# Shaping a nanobody against a DUF2695 protein

The target is a DUF2695 domain-containing protein from Bacteroidota. The site is a helical surface where aspartates and glutamates lie alongside polar residues and a few hydrophobic side chains.

Target sequence: MPPKEEKQQRRQLHKERAQKDKMEFLRNLPLAQQTITDLFDNLDSELEFNGCEHDYTLTDRFLALQEIKLTDQMIEWFQDNGGYCDCEILWNIEEKFE

Starting nanobody (VHH): EVQLAESGGGLVEPGGSLRLSCAASGRTEDIIFAGWGRQAPGKQRELVATIYNGDRTYYVDSVKGRFTISRDNAKNTVYLQMNSLKPEDTAVYYCNAIFIDVNGTRRASWGQGTQVTVSS

Co-folded model of the target and the binder:
């Protein structure tokens, strides 16, 4: 295989793997994707207005307005993705949806 | 930078109505989130009405059915229609919006607040 064709094939495989990884991530969400992206917008607003208490107070409030209970499974998912509080959910998890 | 200017606050009798307006100045492409928060004396600020991209809306139980949030992207303006007002609605009301600017950058802003007083 010529070096130029090998380099192009390697780039294509990287793109396909990255898309697969994102699709797997989006398939394993603990909430509907739209609910999670709405959470990011809510947190962006609430954190600027009220600040972070270094817990899930604002996330729990947001979910309660939609009649959703904040479960241990959701908290585990947040923590697996770097979100140990309201501000870390925004800072560390939102970028995974971009 | 986007600046928000609230108007429409004031003194009203119980059962009355007010319409708050929040005009965004500056060049924006899209409002992707807007909200109205309020702060009563001795209480934390709370968002009471929010509107998301795709016009999904959420309200706290205490205002559900009485307050309506809406937006007019052509005027870069967000509204809160408040009907059947109660003394418990007395607070400073703050507008909030998240915009995409002309460079594609997400920006958030809060207004200075407008006083709503519901009293006999």
């Amino acid at each position: 295989m010529p070096p130029k064709e090998e380099k192009q094939q390697r780039r294509q495989l990287h793109k396909e793997r990255a898309q697969k990884d994102k699709m797997e991530f989006l398939r394993n969400l603990p909430l509907a994707q739209q609910t999670i992206t709405d959470l990011f917008d809510n947190l962006d607003s609430e954190l600027e207005f009220n600040g972070c208490e270094h817990d899930y107070t604002l996330t729990d409030r947001f979910l309660a307005l939609q009649e959703i209970k904040l479960t241990d499974q959701m908290i585990e998912w947040f923590q697996d993705n770097g979100g140990y509080c309201d501000c870390e959910i925004l800072w560390n998890i939102e970028e995974k949806f971009e | 930078e986007v600046q928000l200017a609230e108007s429409g606050g004031g003194l009203v009798e119980p059962g009355g109505s007010l319409r708050l307006s929040c005009a965004a100045s500056g060049r924006t492409e899209d409002i992707i989130f807007a909200g109205w928060g309020r702060q009563a004396p001795g209480k934390q600020r709370e968002l009471v009405a929010t509107i998301y991209n795709g016009d999904r809306t959420y309200y706290v139980d205490s205002v559900k059915g009485r307050f309506t949030i809406s937006r007019d992207n052509a005027k870069n303006t967000v509204y809160l229609q408040m009907n059947s007002l109660k003394p418990e609605d007395t607070a400073v009301y703050y507008c909030n919006a998240i915009f995409i600017d002309v460079n594609g950058t997400r920006r958030a802003s809060w207004g200075q607040g407008t006083q709503v007083t519901v009293s006999s």

Every structure and every shift in binding described here comes from computation, not experiment. Residues are numbered sequentially along each chain, not by an antibody scheme. Each step makes one or two replacements in the parent sequence, the best design so far, and is judged against it.

## CDR2 and the neighbouring loops

What happens when the nanobody takes Y52N in CDR2 and R106H in CDR3?

The variant underperforms in silico and is set aside. In the parent sequence, Tyr52 rests against target Asp38 and Asp41 and hydrogen-bonds to Asn42, while binder Arg106 forms a salt bridge with target Asp41. The variant has no reliable placement. Asparagine offers less surface and histidine is mostly uncharged, so either could be responsible.

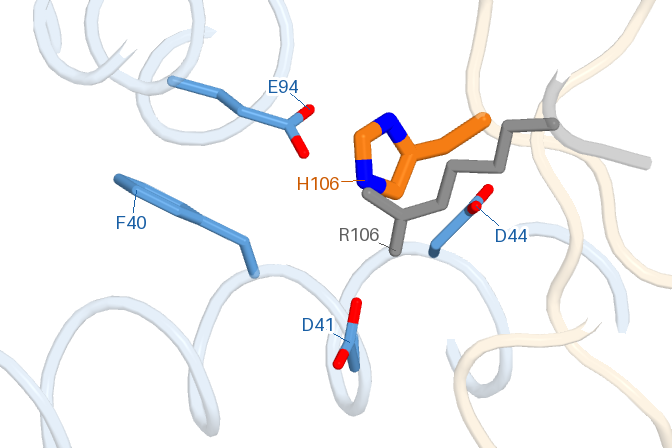
R106H, overlaid on the parent's pose, with the old side chain gray, the new one orange, and target Phe40, Asp41, Asp44 and Glu94 blue. Each close-up shows one of several predicted models, with close polar atoms joined by dashes; the description keeps to bonds found in a majority of the models.

How do two aliphatic replacements, F33I in CDR1 and Y52L, fare?

By the model, this design is less likely to bind, and the parent sequence stays. Binder Phe33 normally lies against target Asp41, Asn42 and Ser45, overlapping the patch that binder Tyr52 covers. With both rings gone, the model settles on no clear arrangement.

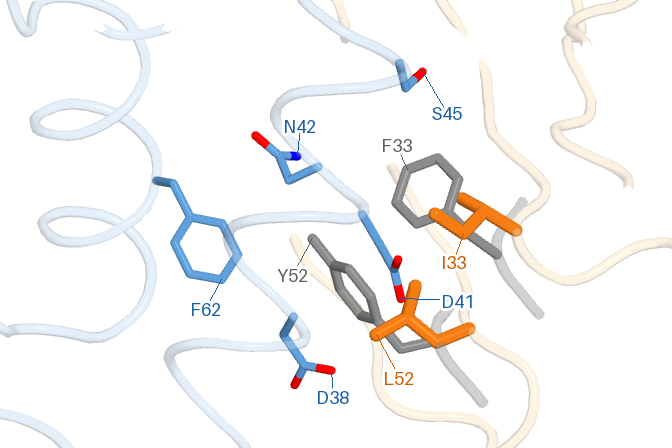
Y52L and F33I beside target Asp38, Asp41, Asn42, Ser45 and Phe62.

What about Y52F and Y58L, both in CDR2?

The modelled interface improves greatly, and both replacements are carried forward. Binder Phe52 gives up the hydrogen bond to target Asn42 and sits against Asp38, Asn42 and Phe62. Binder Leu58 loses tyrosine's hydrogen bond to target Gln66, but still touches that residue and adds Phe62 and Leu65. Hydrophobic packing seems to be worth more here than the two hydroxyls, though neither replacement can be credited alone.

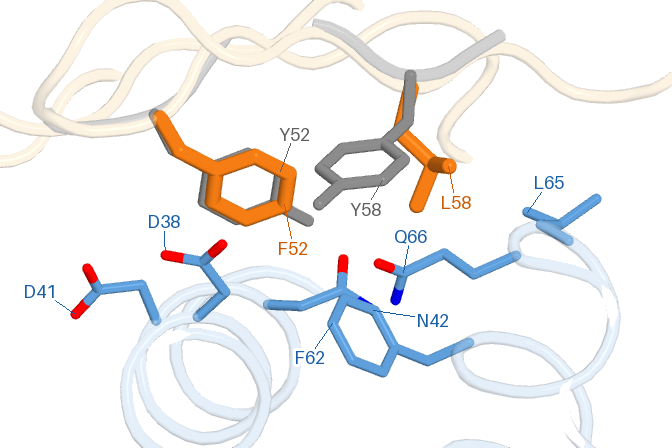
Y52F and Y58L with target Asp38, Asn42, Phe62, Leu65 and Gln66.

## Around target Asp41 and Ser45

Does trimming one carbon from CDR3, with I98V, matter?

Yes: the variant underperforms badly in silico and is dropped. Binder Ile98 fits against target Asp41 and Asp44, whereas valine only grazes these and Ser45. Binder Arg45 gains a backbone hydrogen bond to target Asn50, and binder Arg106 a salt bridge to target Glu94, but these apparently cannot make up for the looser fit.

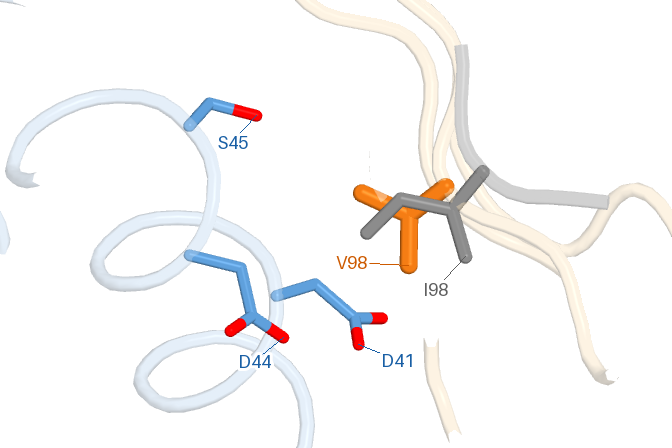
I98V opposite target Asp41, Asp44 and Ser45.

What does F33I do on its own?

Binding becomes far less likely, by the model, so Phe33 stays. The ring's contacts with target Asp41, Asn42 and Ser45 give way to an uncertain placement of the whole nanobody. Isoleucine may suit this polar patch poorly because it offers neither a flat face nor a hydrogen-bonding group.

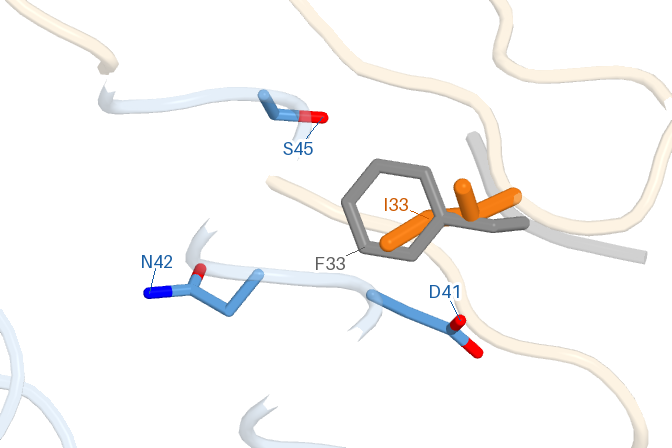
F33I near target Asp41, Asn42 and Ser45.

And if I98V is paired with N53D in CDR2?

The modelled interface deteriorates, and neither is kept. Binder position 53 has no lasting target contact before or after. Val98 meets target Asp44 and Ser45 but leaves Asp41. Binder Arg106 gains contacts with target Asp44 and Glu94, while binder Trp110 loses a hydrogen bond to target Glu48. The setback is smaller than with I98V alone, for reasons the contacts leave unclear.

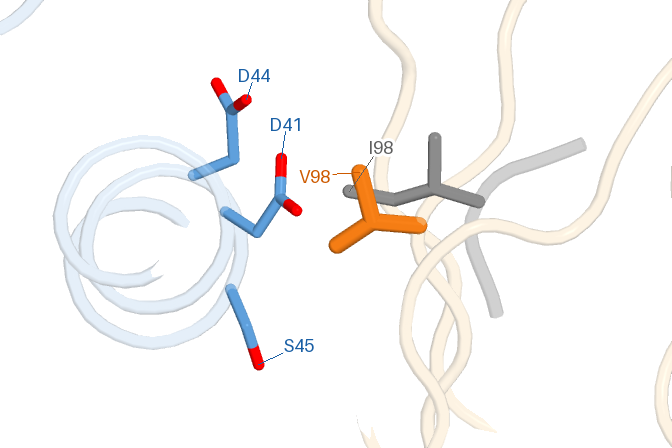
The I98V replacement of this pair, with target Asp41, Asp44 and Ser45.

## The edges of the site

What comes of adding a side chain to CDR2 with G54H?

The variant performs about the same in silico, so the parent sequence keeps glycine. Unlike Gly54, His54 reaches target Gln34 and Asp38, hydrogen-bonding to the latter. However, binder Arg56 loses its contacts with those same residues, salt bridge included, and touches target Gln66 instead. Despite polar gains elsewhere, this looks like one side chain taking over another's partners.

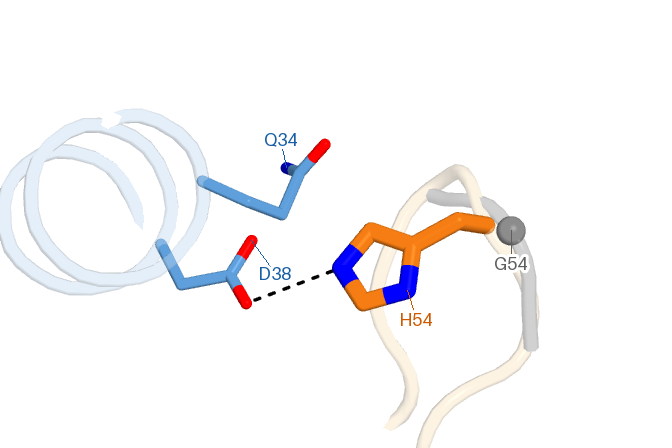
G54H next to target Gln34 and Asp38.

How does the model respond to A108S in CDR3?

It finds the design more likely to bind, and Ser108 joins the parent sequence. Alanine has no consistent contact with the target, and serine just brushes target Glu48. A hydroxyl may be more comfortable near that carboxylate, but so faint a contact does not fully explain the gain.

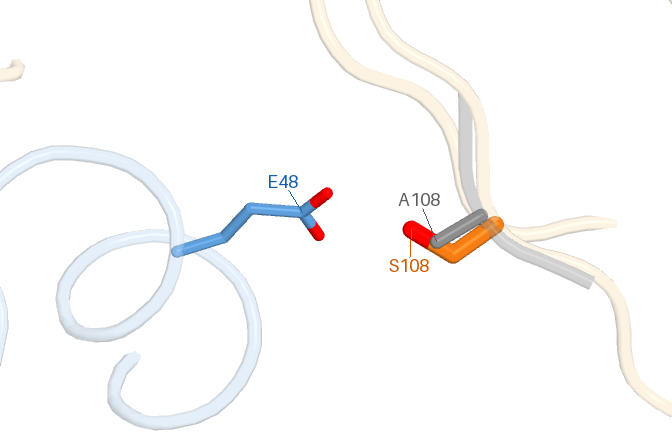
A108S alongside target Glu48.

## The acidic stretch from target Asp38 to Asp44

What follows from F33L together with F52Y?

The modelled interface deteriorates sharply, and the pair is discarded. In the parent sequence, Phe33 covers target Asp41, Asn42 and Ser45, and Phe52 leans on target Asp38 and Phe62. The variant cannot be placed with confidence, so the cost could lie in the leucine, the restored hydroxyl or both.

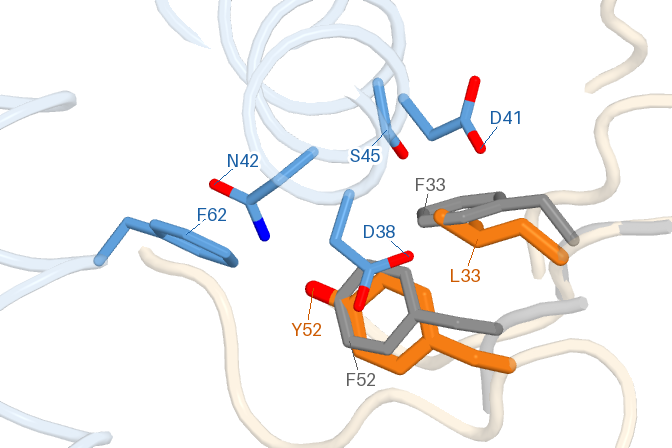
F33L and F52Y among target Asp38, Asp41, Asn42, Ser45 and Phe62.

How does I98V fare with Ser108 in place?

Once again the model rates it far less likely to bind, and isoleucine stays. Binder Ile98 presses on target Asp41 here, while valine only skims Asp41, Asp44 and Ser45. The same result in two backgrounds suggests that isoleucine's extra reach matters.

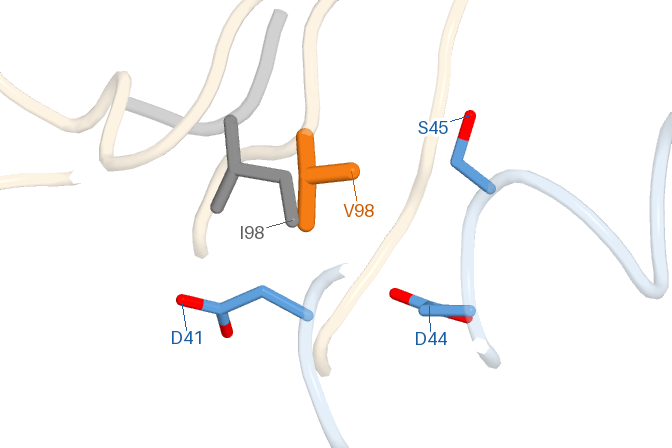
I98V facing target Asp41, Asp44 and Ser45.

What is the effect of two lysines, F52K and R106K?

This variant underperforms in silico and is not kept. Lys52 exchanges the ring's packing against target Asp38 and Phe62 for salt bridges to Asp38 and Asp41. Binder Lys106 pairs with target Asp41, Asp44 and Glu94, where arginine pairs only with Asp41. Meanwhile, binder Phe33 loses touch with target Asn42, and binder Leu58 with target Gln66. Even on an acidic surface, extra salt bridges apparently need not repay lost packing.

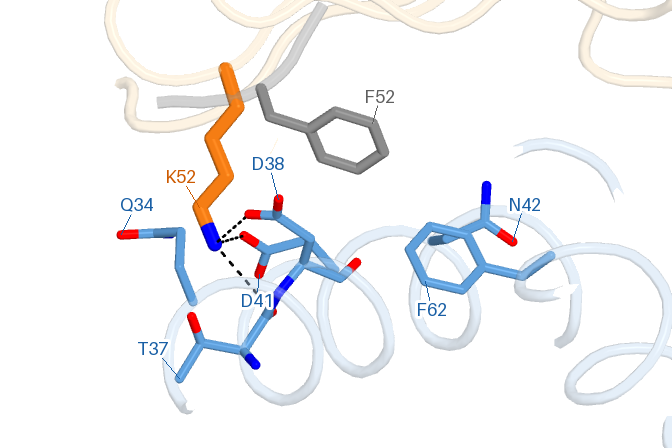
F52K with target residues including Asp38, Asp41, Asn42 and Phe62.

Where do F52I and R56T, both in CDR2, take the design?

Its modelled interface deteriorates severely, leaving the parent sequence unchanged. The replacements remove the ring that meets target Asp38 and Phe62, along with the arginine that lies against target Gln34 and pairs with Asp38. No dependable pose emerges, perhaps because both shorter side chains fail to span the gap.

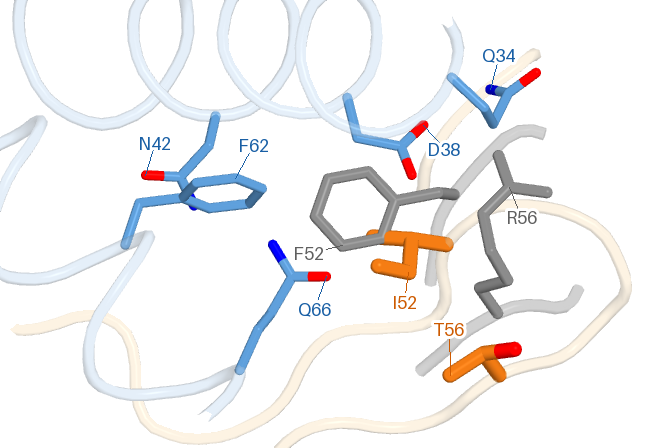
F52I and R56T near target Gln34, Asp38, Asn42, Phe62 and Gln66.

What if R106K comes with F33T?

The pair outperforms the parent sequence in silico, and both are adopted. Thr33 covers less of the target than phenylalanine, but touches Asp41 and hydrogen-bonds to it. Lys106 extends arginine's pairing with target Asp41 to Asp44 and Glu94. Binder Phe52 shifts from target Phe62 to Asp41, and binder Trp110 loses its packing against target Glu48. Threonine's hydroxyl may supply what the similarly branched isoleucine lacks, although neither replacement is tested alone.

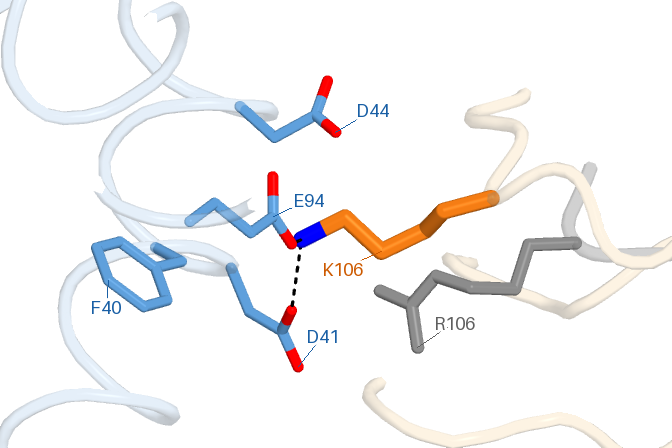
R106K amid target Phe40, Asp41, Asp44 and Glu94.

## The salt bridges and the packing beside them

How do L58F in CDR2 and K106Q in CDR3 play out?

By the model, the result is much less likely to bind, and it is dropped. Leu58 nestles against target Phe62, Leu65 and Gln66, and binder Lys106 engages the target's cluster of carboxylates. The variant finds no convincing position. Glutamine cannot form salt bridges, and phenylalanine may fit leucine's place poorly.

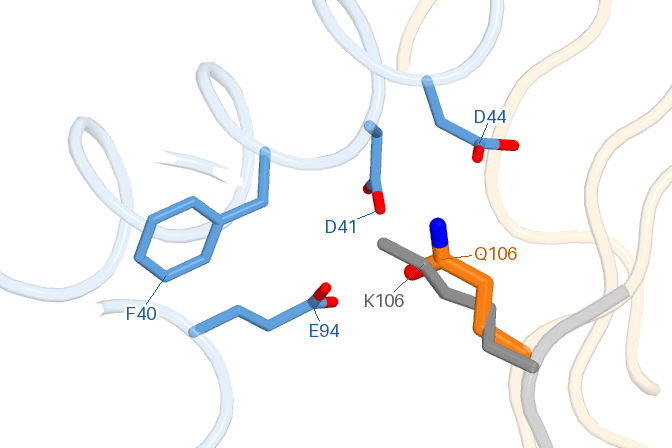
K106Q beside target Phe40, Asp41, Asp44 and Glu94.

What do T33G and R56D do together?

They underperform by a wide margin in silico, and neither is retained. Glycine removes the side chain that hydrogen-bonds to target Asp41, and aspartate puts a negative charge where arginine pairs with target Asp38. Repulsion is plausible, though there is no trustworthy pose to show it.

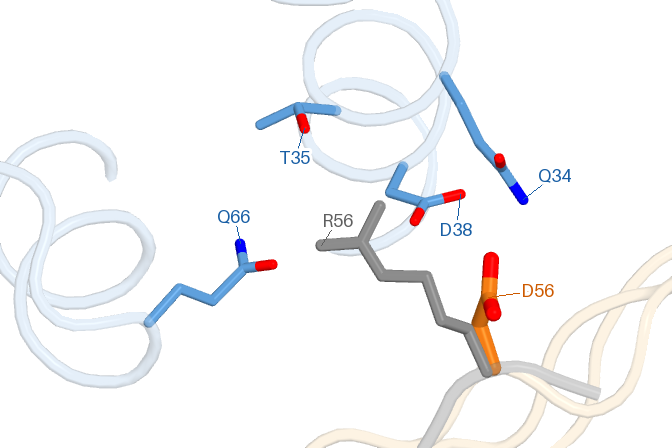
R56D, laid onto the parent's pose, with target Gln34, Thr35, Asp38 and Gln66.

And R56D combined with L58N?

The modelled interface deteriorates greatly, so the parent sequence stands. Besides the charge reversal near target Asp38, a polar amide replaces the leucine lying against target Phe62 and Leu65. The nanobody's placement becomes uncertain, and either mismatch could contribute.

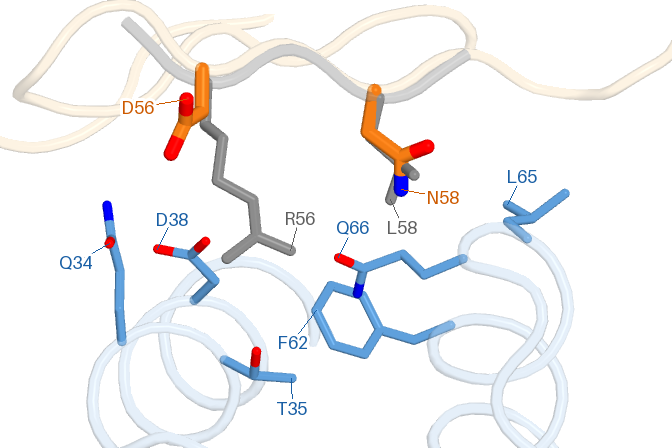
R56D and L58N, superimposed on the parent's pose, near target Gln34, Asp38, Phe62, Leu65 and Gln66.

How does the design respond to F52V and K106L?

It becomes far less likely to bind, by the model, and both are rejected. Phe52 now rests on target Asp38 and Asp41, which valine may be too short to reach. Leucine brings no charge to Lys106's target partners, Asp41, Asp44 and Glu94. Without a reliable pose, both explanations remain inferences.

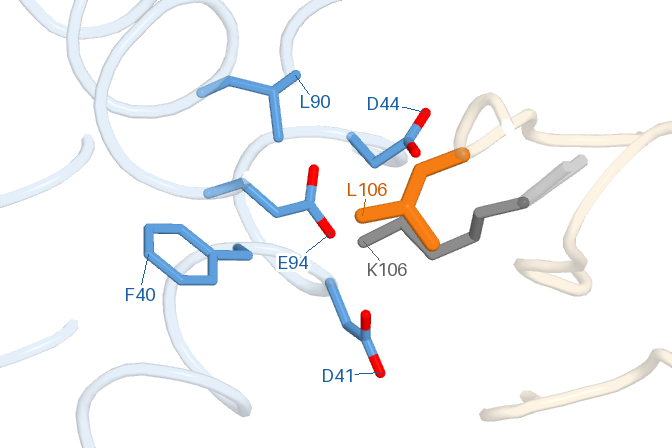
K106L, overlaid on the parent's pose, with target Asp41, Asp44, Leu90 and Glu94.

What about two conservative replacements, F52Y and I98V?

The variant underperforms in silico and is not carried forward. Tyr52 keeps contact with target Asp38 but loses Asp41, while binder Val98 keeps target Asp41 but loses Asp44. Thinner packing at both positions is a likely cause, though their shares cannot be separated.

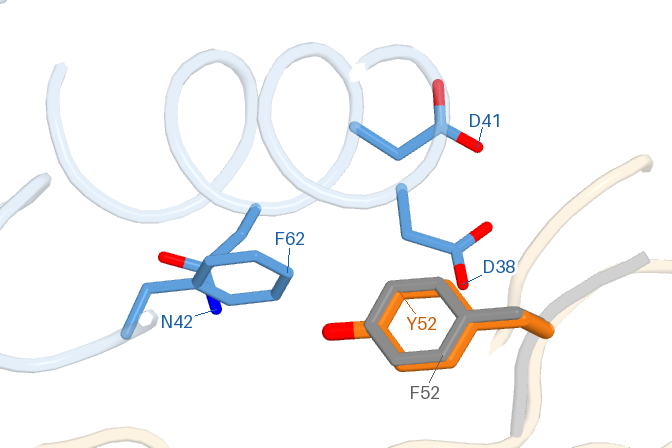
F52Y with target Asp38, Asp41, Asn42 and Phe62.

## The whole interface

The best design carries F33T, Y52F, Y58L, R106K and A108S. It far outperforms the starting nanobody in silico, and its interface is predicted with confidence.

Its sequence: EVQLAESGGGLVEPGGSLRLSCAASGRTEDIITAGWGRQAPGKQRELVATIFNGDRTLYVDSVKGRFTISRDNAKNTVYLQMNSLKPEDTAVYYCNAIFIDVNGTKRSSWGQGTQVTVSS

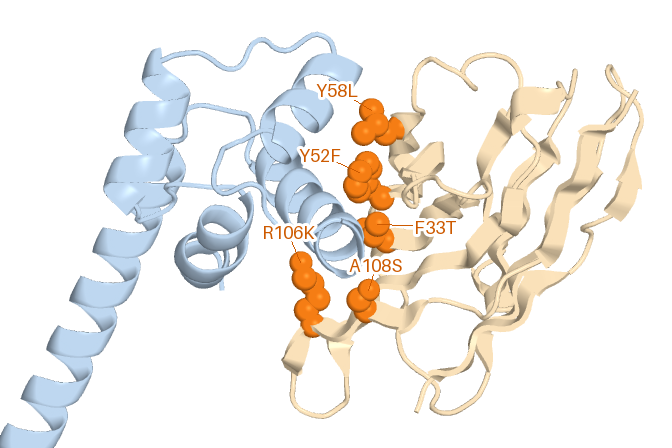
The final complex, with the target pale blue, the binder pale orange and the side chains that differ from the start as orange spheres.

What does this target want from a binder?

The predictions favor positive charge at both ends of the acidic stretch: binder Arg56 for target Asp38, and binder Lys106 for target Asp41, Asp44 and Glu94. Between them they favor close packing, from phenylalanine at binder position 52 and isoleucine at 98. Binder position 33 accommodates phenylalanine or, together with Lys106, a hydrogen-bonding threonine. Leucine at 58 suits the target's Phe62 and Leu65, and serine is preferred to alanine at binder position 108.

The unchanged framework also takes part in the model, with binder Arg45 and Trp110 against target Phe49 and binder Glu46 paired with target Arg61. In CDR3, Asn96 hydrogen-bonds to target Ser45.

The clearest things to avoid, by these predictions, are valine at binder position 98 and isoleucine at 33, each tested alone. Paired replacements also argue against removing the positive charge at 56 or 106, losing the ring at 52, or putting asparagine or phenylalanine at 58. New polar contacts appear to offer little when they displace existing ones or come at the expense of a snug fit.